The starting design was an antibody Fv, made of heavy and light variable domains, set against a PepSY domain-containing protein from Bradyrhizobium. All structures and outcomes described here came from computation, not from experiment.

Target sequence: MNPHALIHKLAAFKGWQLIKAIDDIKSIVEPLGYSVNVTGGLVNVGSIDNEPTRLNVRIDADSIIKSFSIG

Starting design: VH: QVHLVQSGSELKKPGASVKVSCKASGYTFTKKIMKWVRQAPGQGLEWMGWIDPKEGLTAYAQGFTGRFVFSLDTSVDTAFLEISSLKTEDTGIYYCATGEGNIDDEDGDYVFNLEVWGRGTLVTVSS VL: QSVLTQPPSASGTPGQSVNISCSGSSSNIGKPHVYWYQQLPGTAPKLLIYRDNQRPSGVPDRFSGSKSDTSASLAISGLRSEDEADYYCATVDIFLGVVLFGGGTKLTVL

Co-folded model of the target and the binder:
Amino acid sequence: MNPHALIHKLAAFKGWQLIKAIDDIKSIVEPLGYSVNVTGGLVNVGSIDNEPTRLNVRIDADSIIKSFSIG
Amino acid sequence: QVHLVQSGSELKKPGASVKVSCKASGYTFTKKIMKWVRQAPGQGLEWMGWIDPKEGLTAYAQGFTGRFVFSLDTSVDTAFLEISSLKTEDTGIYYCATGEGNIDDEDGDYVFNLEVWGRGTLVTVSS
Amino acid sequence: QSVLTQPPSASGTPGQSVNISCSGSSSNIGKPHVYWYQQLPGTAPKLLIYRDNQRPSGVPDRFSGSKSDTSASLAISGLRSEDEADYYCATVDIFLGVVLFGGGTKLTVL
């Protein structure tokens, strides 16, 4: 699947509490070869590298999903 | 203000083709996903799919993967739906729609939210 | 195939309240956000409720949405004759990447 098409598909999870969505997100992306990385919060610093098969899920302080990126 | 203007009604015979246009205004055309929805006469709404005008990526719902083609012309901010080999069951109103959210906006549902709709284009396929 | 089930019709009298239900199947319906659309006769659909219970600007607060894990409800209070329309719920089938619409409910205001 094209990575941008995957990100568009996952946009349906924006505004969800992470805990309610994370298992479904993994079930979609892990069979495609992606790992899931959660970013956001006060001390949550993402990786400084760029992994082509890493899905980054950004959350706010209330653990609400805000965006997705690959890298 | 986001606004979508669709082309006028079409009367076609089975086997012909039709190309419906949807001209966008009030936003940067390449920043929003364009969606298409069908409504057969007296029936409910049916999702057809979307096109990403920045990258030209398309997605079609099952049942729309053959004779239906989304395209666009970014020089005139216009999306198109082309239906080839028309059948009588293609008769219906075809809507374009988009949302207030731009691609990758933090607070916007930009793929599946249908906030702004065109008026619809009636396509009638009759022998 | 996953289907959102709505009653085909509903009715109420001016000033009363009605609820329009939307039931998902046991698969993946209702997991992402639920949307509601109003379609007045002869017009394009209009977004009425997004993200289960949020109203766009210009939608009166007498329209409200609620959701459980497998069902959703649109409540219309203070019913008016101009509320006579078709109402569609929608959700996303995340595995197919498509919007699924309910079959619609024709609301008659008597």
């Amino acid at each position: 699947m094209n990575p941008h098409a995957l990100i568009h598909k996952l946009a349906a999870f924006k505004g969800w509490q992470l805990i309610k969505a994370i298992d479904d997100i993994k079930s979609i992306v892990e069979p495609l070869g992606y790992s899931v990385n959660v970013t956001g919060g006060l001390v949550n610093v993402g990786s400084i590298d760029n992994e082509p098969t890493r899905l980054n899920v950004r959350i706010d302080a209330d653990s609400i999903i805000k965006s997705f990126s690959i890298g | 203000q986001v606004h979508l203007v669709q082309s006028g009604s079409e009367l076609k015979k089975p086997g012909a083709s039709v190309k419906v246009s949807c001209k966008a205004s009030g936003y940067t055309f390449t920043k929003k996903i364009m969606k298409w929805v069908r409504q057969a006469p007296g029936q409910g709404l049916e999702w057809m799919g979307w096109i990403d005008p920045k990258e030209g990526l398309t997605a079609y719902a099952q049942g729309f993967t053959g004779r239906f083609v989304f395209s666009l012309d970014t020089s005139v901010d216009t999306a198109f739906l082309e239906i080839s080999s028309l059948k009588t069951e293609d008769t219906g109103i075809y809507y374009c729609a988009t949302g207030e959210g731009n691609i990758d906006d933090e607070d916007g549902d930009y793929v599946f939210n249908l906030e702004v709709w065109g008026r619809g284009t009636l396509v009638t396929v009759s022998s | 195939q996953s289907v959102l089930t709505q009653p085909p019709s509903a009715s109420g009298t001016p000033g009363q309240s009605v609820n329009i239900s939307c039931s998902g199947s046991s698969s993946n319906i209702g997991k992402p956000h639920v949307y509601w659309y109003q379609q007045l006769p002869g017009t394009a659909p209009k977004l009425l409720i997004y993200r289960d219970n949020q109203r766009p600007s210009g939608v009166p607060d007498r329209f409200s949405g609620s959701k459980s894990d497998t069902s959703a409800s649109l409540a219309i209070s203070g019913l008016r004759s101009e509320d006579e329309a078709d109402y569609y719920c929608a959700t996303v089938d995340i595995f197919l990447g498509v919007v699924l619409f309910g079959g619609g409910t024709k609301l008659t205001v008597l």

Residues are numbered sequentially along each chain, not by an antibody numbering scheme. The Fv sat across the target helix bearing H8 and A12. Heavy I33, W50, Y110 and V111 packed around target H8, while heavy D52 and Y110 hydrogen-bonded to it. Acidic residues in CDR-H3 reached toward target K14, R58 and K66, and the light chain covered target F13, W16, D24 and I28. Each design was built on, and compared with, the best one so far, called the incumbent.

## Design 1: heavy 55 and 112, light 32

Under E to D at heavy position 55, F to T at heavy position 112 and P to K at light position 32, predicted binding was worse. Heavy E55 had packed against target H4, heavy F112 against A12, and light P32 against A12 and W16. The variant had no reliable pose, so its new contacts were unknown. Shorter side chains at 55 and 112 may have given up packing, but no single replacement could be blamed. The starting design remained the incumbent.

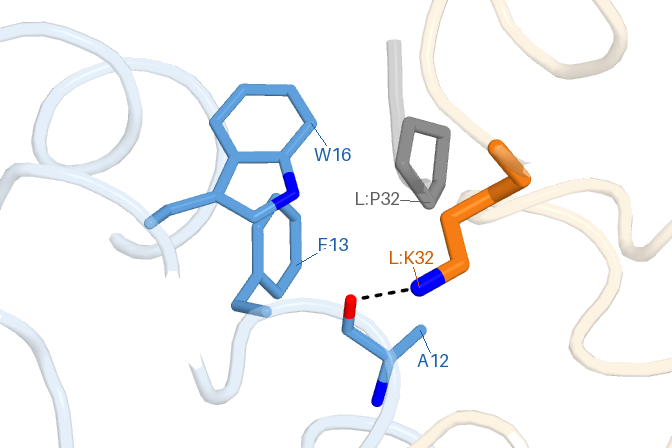
P to K at light position 32 is shown near target A12, F13 and W16, with the old side chain gray, the new one orange and target residues blue. Each close-up shows one of several predicted models, with close polar atoms joined by dashes; a bond that most other predictions lack is treated as absent in the text.

## Design 2: heavy 57 and 107, light 97

Predicted binding after L to V at heavy position 57, D to T at heavy position 107 and G to V at light position 97 was far worse than the incumbent's. Heavy L57 had rested on target N2 and H4, heavy D107 had formed a salt bridge with K66, and light G97 had grazed K9. No dependable pose emerged. Threonine cannot form that salt bridge, and valine needs more room than glycine, so either could have contributed. All three replacements were dropped.

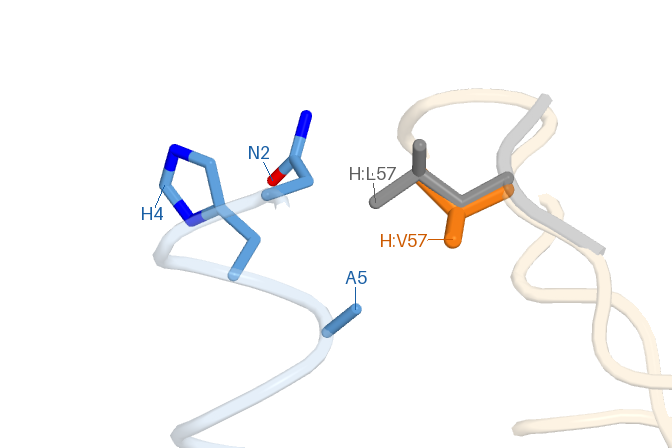
L to V at heavy position 57 is laid onto the earlier pose beside target N2, H4 and A5.

## Design 3: light 92

Predicted affinity after V to I at light position 92 stood about level with the incumbent's. The valine in CDR-L3 had only brushed target A12, whereas the isoleucine, one carbon larger, packed against it. The closer contact brought no evident benefit, and valine was kept.

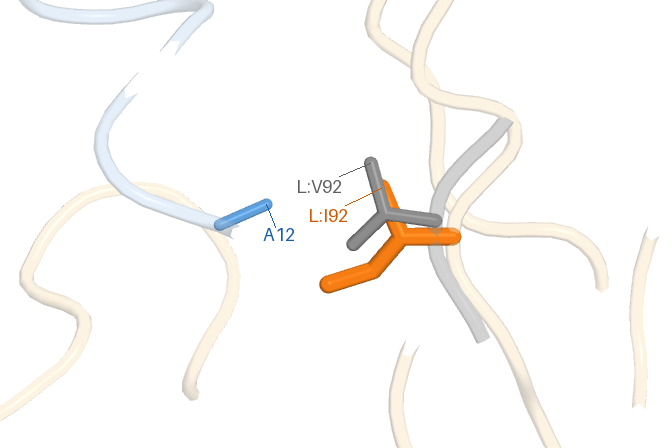
V to I at light position 92 is shown beside target A12.

## Design 4: heavy 112, light 30 and 32

Due to F to Y at heavy position 112, G to E at light position 30 and P to G at light position 32, the modelled interaction was reinforced. Heavy Y112 packed on target A12 as phenylalanine had, while adding a hydroxyl to the ring. Light position 30 made no lasting contact in either form, and light G32 only skimmed W16, giving up the proline's packing.

Elsewhere, heavy D52 gained packing on target H8, heavy L57 reached A5, and heavy D104 hydrogen-bonded to H4. The salt bridge from heavy D107 to K66 and the packing of light K31 on W16 were lost. The Fv may have settled differently on the helix, though the credit could not be divided. This design became the incumbent.

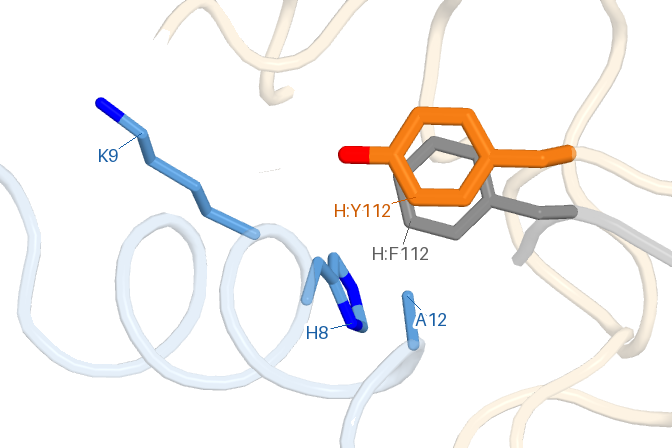
F to Y at heavy position 112 is shown with target H8, K9 and A12.

## Design 5: heavy 105 and 110

Our model estimated that D to E at heavy position 105, together with Y to L at heavy position 110, greatly diminished binding. Heavy D105 had made a backbone hydrogen bond with target K14. Heavy Y110 had hydrogen-bonded to H8 and packed on both H8 and A11. The variant could not be placed with confidence. Leucine offers neither a flat ring nor a hydroxyl, a plausible handicap beside histidine, but the longer acid at 105 may also have mattered. Neither replacement was kept.

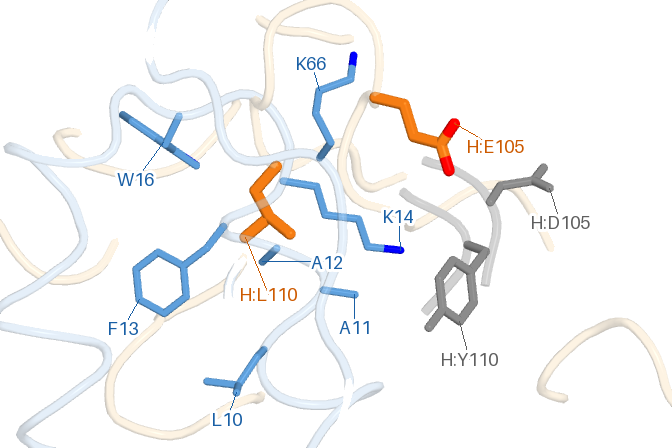
Y to L at heavy position 110 and D to E at heavy position 105 are laid onto the earlier pose near target A11, A12 and K14.

## Design 6: heavy 110, light 94

With Y to L at heavy position 110 and I to L at light position 94, predicted binding came out far weaker than for the incumbent. Light I94 had packed on target A12 and F13, and its replacement preserved size and hydrophobicity while moving the branch point. Again there was no trustworthy pose. Two large losses now shared leucine at heavy 110, which implicated removal of the tyrosine without isolating it. The incumbent stayed.

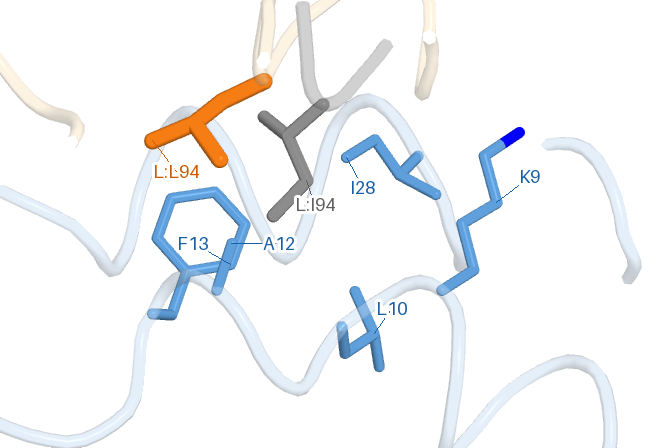
I to L at light position 94 is laid onto the earlier pose near target K9, A12, F13 and I28.

## Design 7: heavy 103 and 111

Under I to S at heavy position 103 and V to W at heavy position 111, predicted binding was far worse. Heavy I103 had lightly touched target H4 and H8, and heavy V111 had packed on H8. The variant's placement was uncertain. Tryptophan's double ring may have been too large for the crowded space around H8, or serine may have removed nonpolar support for the loop. Both were discarded.

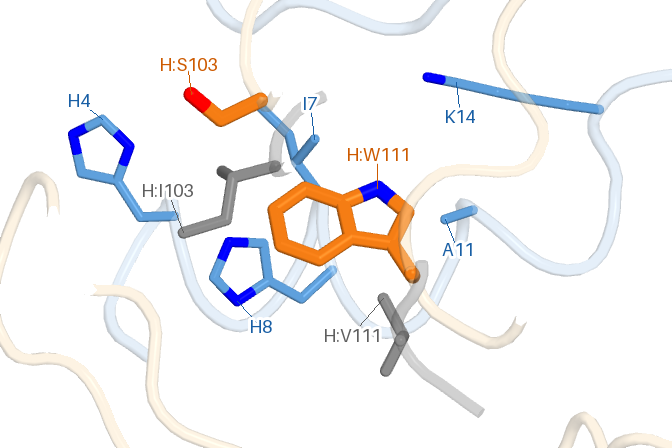
V to W at heavy position 111 and I to S at heavy position 103 are shown near target H4, H8 and A11.

## Design 8: heavy 57 and 106

Predicted binding after L to F at heavy position 57 and E to S at heavy position 106 was worse than the incumbent's. Heavy F57 kept the leucine's contacts with target N2 and H4 but not A5. Heavy E106 had formed salt bridges with R58 and K66, whereas the short, neutral serine merely grazed K14. Light K31 regained W16, but heavy I33 lost H8 and heavy E55 lost its packing and hydrogen bond with H4. Lost charge pairing and a poorer fit at the start of the helix were both plausible causes. Neither replacement was carried forward.

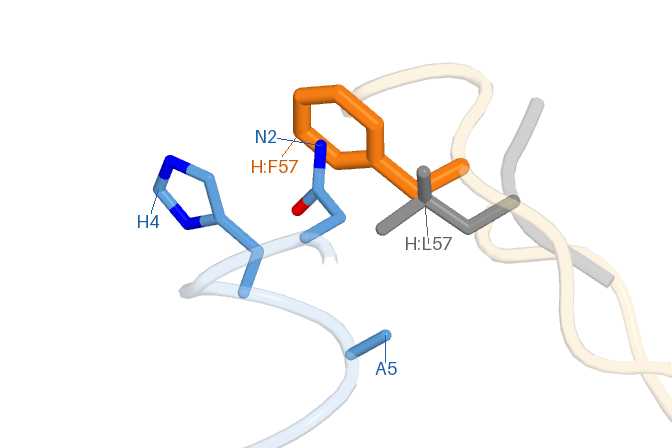
L to F at heavy position 57 is shown with target N2, H4 and A5.

## Design 9: heavy 105 and 112, light 32

Predicted affinity after D to Y at heavy position 105, Y to N at heavy position 112 and G to D at light position 32 stood far below the incumbent's. No credible pose was found. The replacements removed an acid near target K14, took the aromatic ring off A12 and put a charge near W16. As in design 1, a small polar residue at heavy 112 accompanied a loss, though again among other changes. The incumbent was retained.

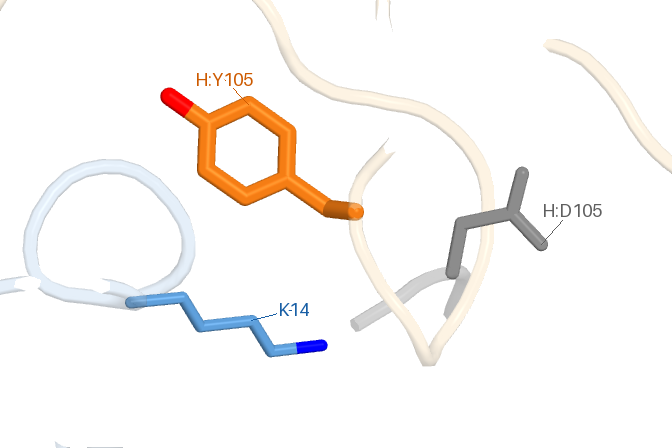
D to Y at heavy position 105 is laid onto the earlier pose beside target K14.

## Design 10: heavy 108 and 111

Due to G to E at heavy position 108 and V to F at heavy position 111, the predicted interaction was reinforced. Heavy G108 had only skimmed target A11, A12 and K14, whereas glutamate packed on K14. Its negative charge may have suited the lysine, although no salt bridge appeared. Heavy F111 packed on H8 as valine had. Heavy Y112 gained a hydrogen bond to the backbone of K9, while heavy D52 lost its packing on H8 and heavy E55 and D104 lost hydrogen bonds to H4. Both replacements entered the incumbent, their separate effects unresolved.

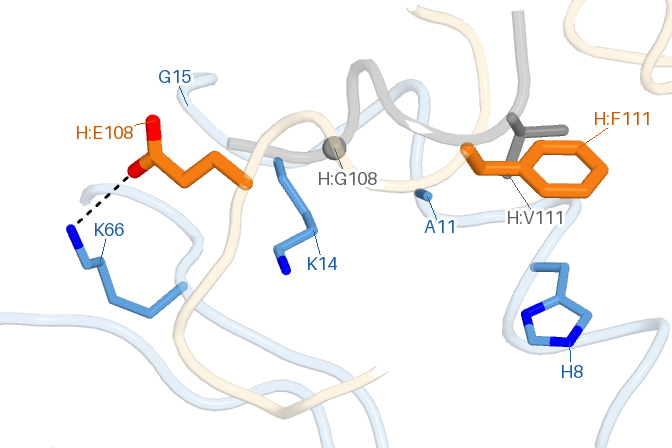
G to E at heavy position 108 and V to F at heavy position 111 are shown near target H8, A11 and K14.

## Design 11: light 94

Our model estimated that I to P at light position 94 boosted binding. The isoleucine had been packing on target F13 and D24, and proline kept the F13 contact. Neighboring light F95 now packed on D24, and heavy E108 gained a backbone hydrogen bond with K14. Proline restricts the backbone and sits well against aromatic rings, so it may have held CDR-L3 in a favorable shape. This gain belonged to one replacement, which was carried forward.

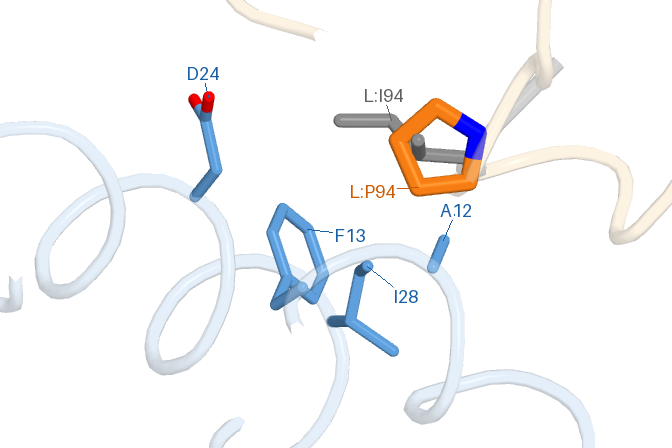
I to P at light position 94 is shown with target A12, F13, D24 and I28.

## Design 12: heavy 57

With L to F at heavy position 57 alone, predicted binding came out weaker than for the incumbent. Leucine had been packing on target N2, and phenylalanine touched both N2 and H4. The added contact did not explain the loss, but the result suggested that phenylalanine had also contributed to the decline in design 8. Leucine stayed.

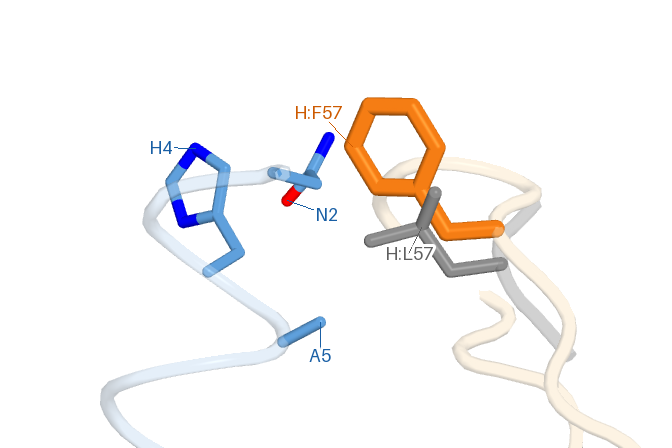
L to F at heavy position 57 is shown beside target N2, H4 and A5.

## Design 13: heavy 108

Under E to W at heavy position 108, predicted binding was far worse. Tryptophan packed on target K14 but lacked the backbone hydrogen bond made with glutamate in place. Heavy D105 also lost its backbone hydrogen bond with K14, heavy E106 its packing on S67, and heavy W50 its packing on A5. The bulky, neutral ring probably disturbed the way this acidic loop fitted around the lysine. Glutamate was retained.

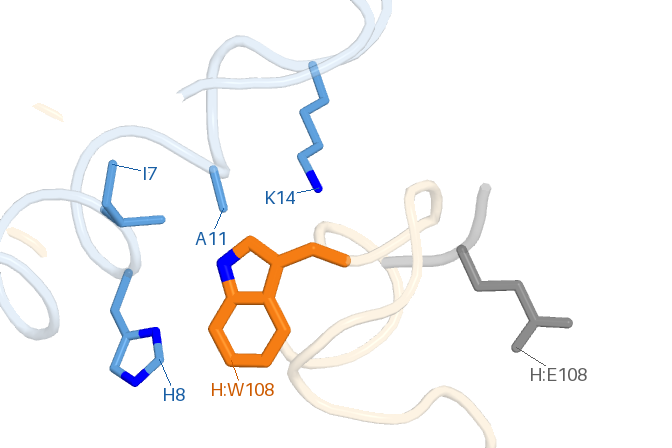
E to W at heavy position 108 is shown near target I7, H8, A11 and K14, with the old binder laid onto the new pose.

## Design 14: heavy 106 and 111

Predicted binding after E to D at heavy position 106 and F to V at heavy position 111 was better than the incumbent's. The shorter aspartate kept the salt bridge with target R58 and the hydrogen bond to S67, but gave up packing on S67 and a backbone hydrogen bond with K14. The restored valine packed on A11 as well as H8.

Heavy D52 regained packing on target H8, and heavy L57 on H4 and A5. Heavy W50 lost A5, heavy Y110 lost A11, and heavy Y112 lost its hydrogen bond to K9. Smaller side chains may have let the heavy chain seat more comfortably, and phenylalanine at 111 appeared dispensable. Both replacements passed into the incumbent.

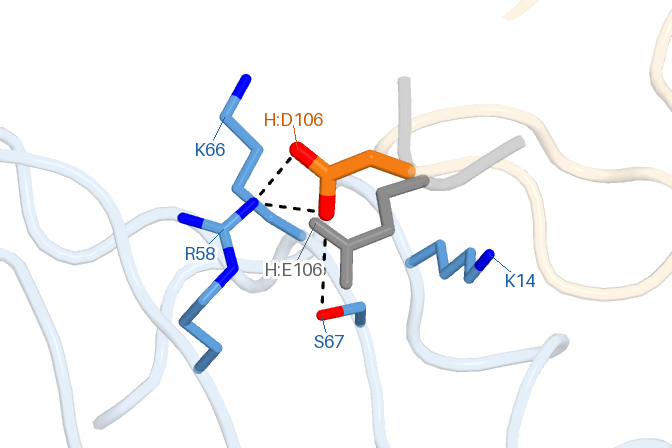
E to D at heavy position 106 is shown with target K14, R58, K66 and S67.

## Design 15: heavy 107 and 108, light 31

Predicted affinity after D to Y at heavy position 107, E to Q at heavy position 108 and K to M at light position 31 stood far below the incumbent's. Heavy D107 had been holding target K66 through packing, a salt bridge and a hydrogen bond between backbones. Heavy E108 had a backbone hydrogen bond with K14, and light K31 packed on W16 and paired with D24. The variant gave no reliable pose. Every replacement removed a charge facing an opposite one, so lost electrostatic complementarity was a reasonable inference. None was kept.

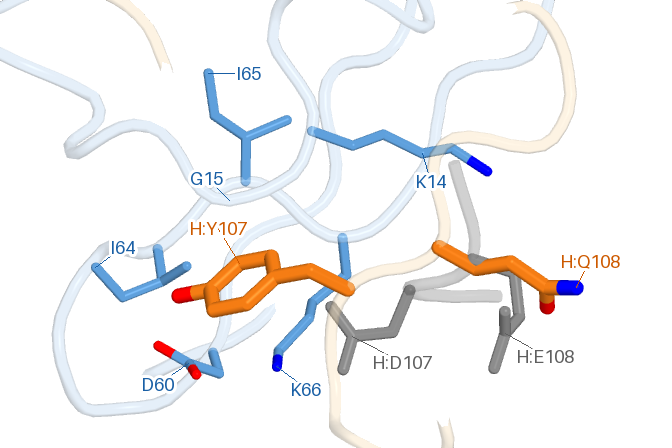
D to Y at heavy position 107 and E to Q at heavy position 108 are laid onto the earlier pose near target K14, I65 and K66.

## Design 16: heavy 58 and 100

After T to P at heavy position 58 and E to L at heavy position 100, the predicted interaction was essentially undisturbed. Neither position made a persistent target contact before or after. Heavy W50 regained packing on target A5, while heavy D106 lost its hydrogen bond to S67 and heavy D107 its backbone hydrogen bond with K66. These indirect shifts brought no clear advantage, and the incumbent stayed.

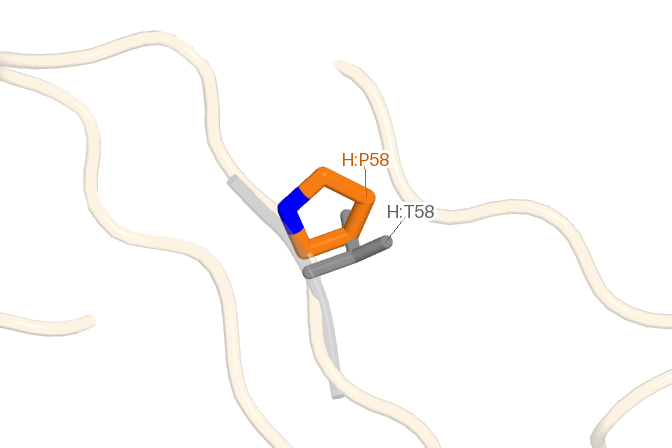
T to P at heavy position 58 is shown, with no target residue close enough to be drawn.

## The final design and what the predictions favored

Design 14 was the best overall, with far better predicted binding than the start and an interface modelled with moderate confidence. It differed from the start by heavy D106, E108 and Y112 and light E30, G32 and P94.

Final design: VH: QVHLVQSGSELKKPGASVKVSCKASGYTFTKKIMKWVRQAPGQGLEWMGWIDPKEGLTAYAQGFTGRFVFSLDTSVDTAFLEISSLKTEDTGIYYCATGEGNIDDDDEDYVYNLEVWGRGTLVTVSS VL: QSVLTQPPSASGTPGQSVNISCSGSSSNIEKGHVYWYQQLPGTAPKLLIYRDNQRPSGVPDRFSGSKSDTSASLAISGLRSEDEADYYCATVDPFLGVVLFGGGTKLTVL

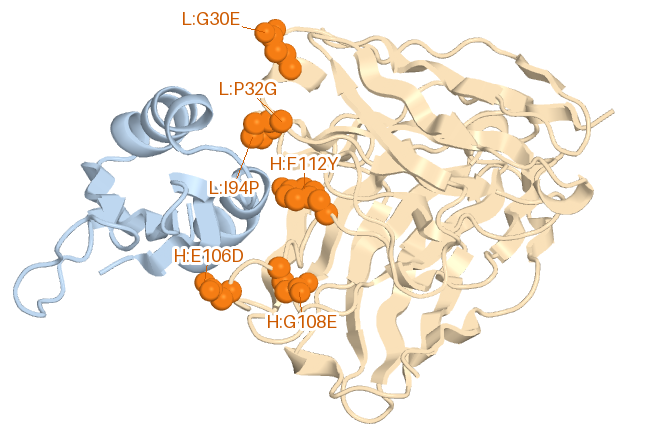
The final complex is shown with the target pale blue, the binder pale orange and the side chains that differ from the start as orange spheres.

The predictions favored enclosing target H8 with nonpolar side chains at heavy I33, W50 and V111 and hydrogen-bonding partners at heavy D52 and Y110. Alongside, they favored an aromatic ring at heavy 112 over A12 and leucine at heavy 57 against N2, H4 and A5. The basic patch of K14, R58 and K66 was best met by acidic residues at heavy 105 to 108. On the light chain, the preferred arrangement placed proline at 94 against target F13 and W16, phenylalanine at 95 against D24 and I28, and lysine at 31 opposite D24.

The clearest replacements to avoid, each tested alone, were tryptophan at heavy 108 and phenylalanine at heavy 57. Combined replacements also argued, less directly, against removing the rings at heavy 110 and 112, putting tryptophan at heavy 111, or neutralizing the charged contacts. Throughout, the predictions favored matching shape and charge over simply adding bulk.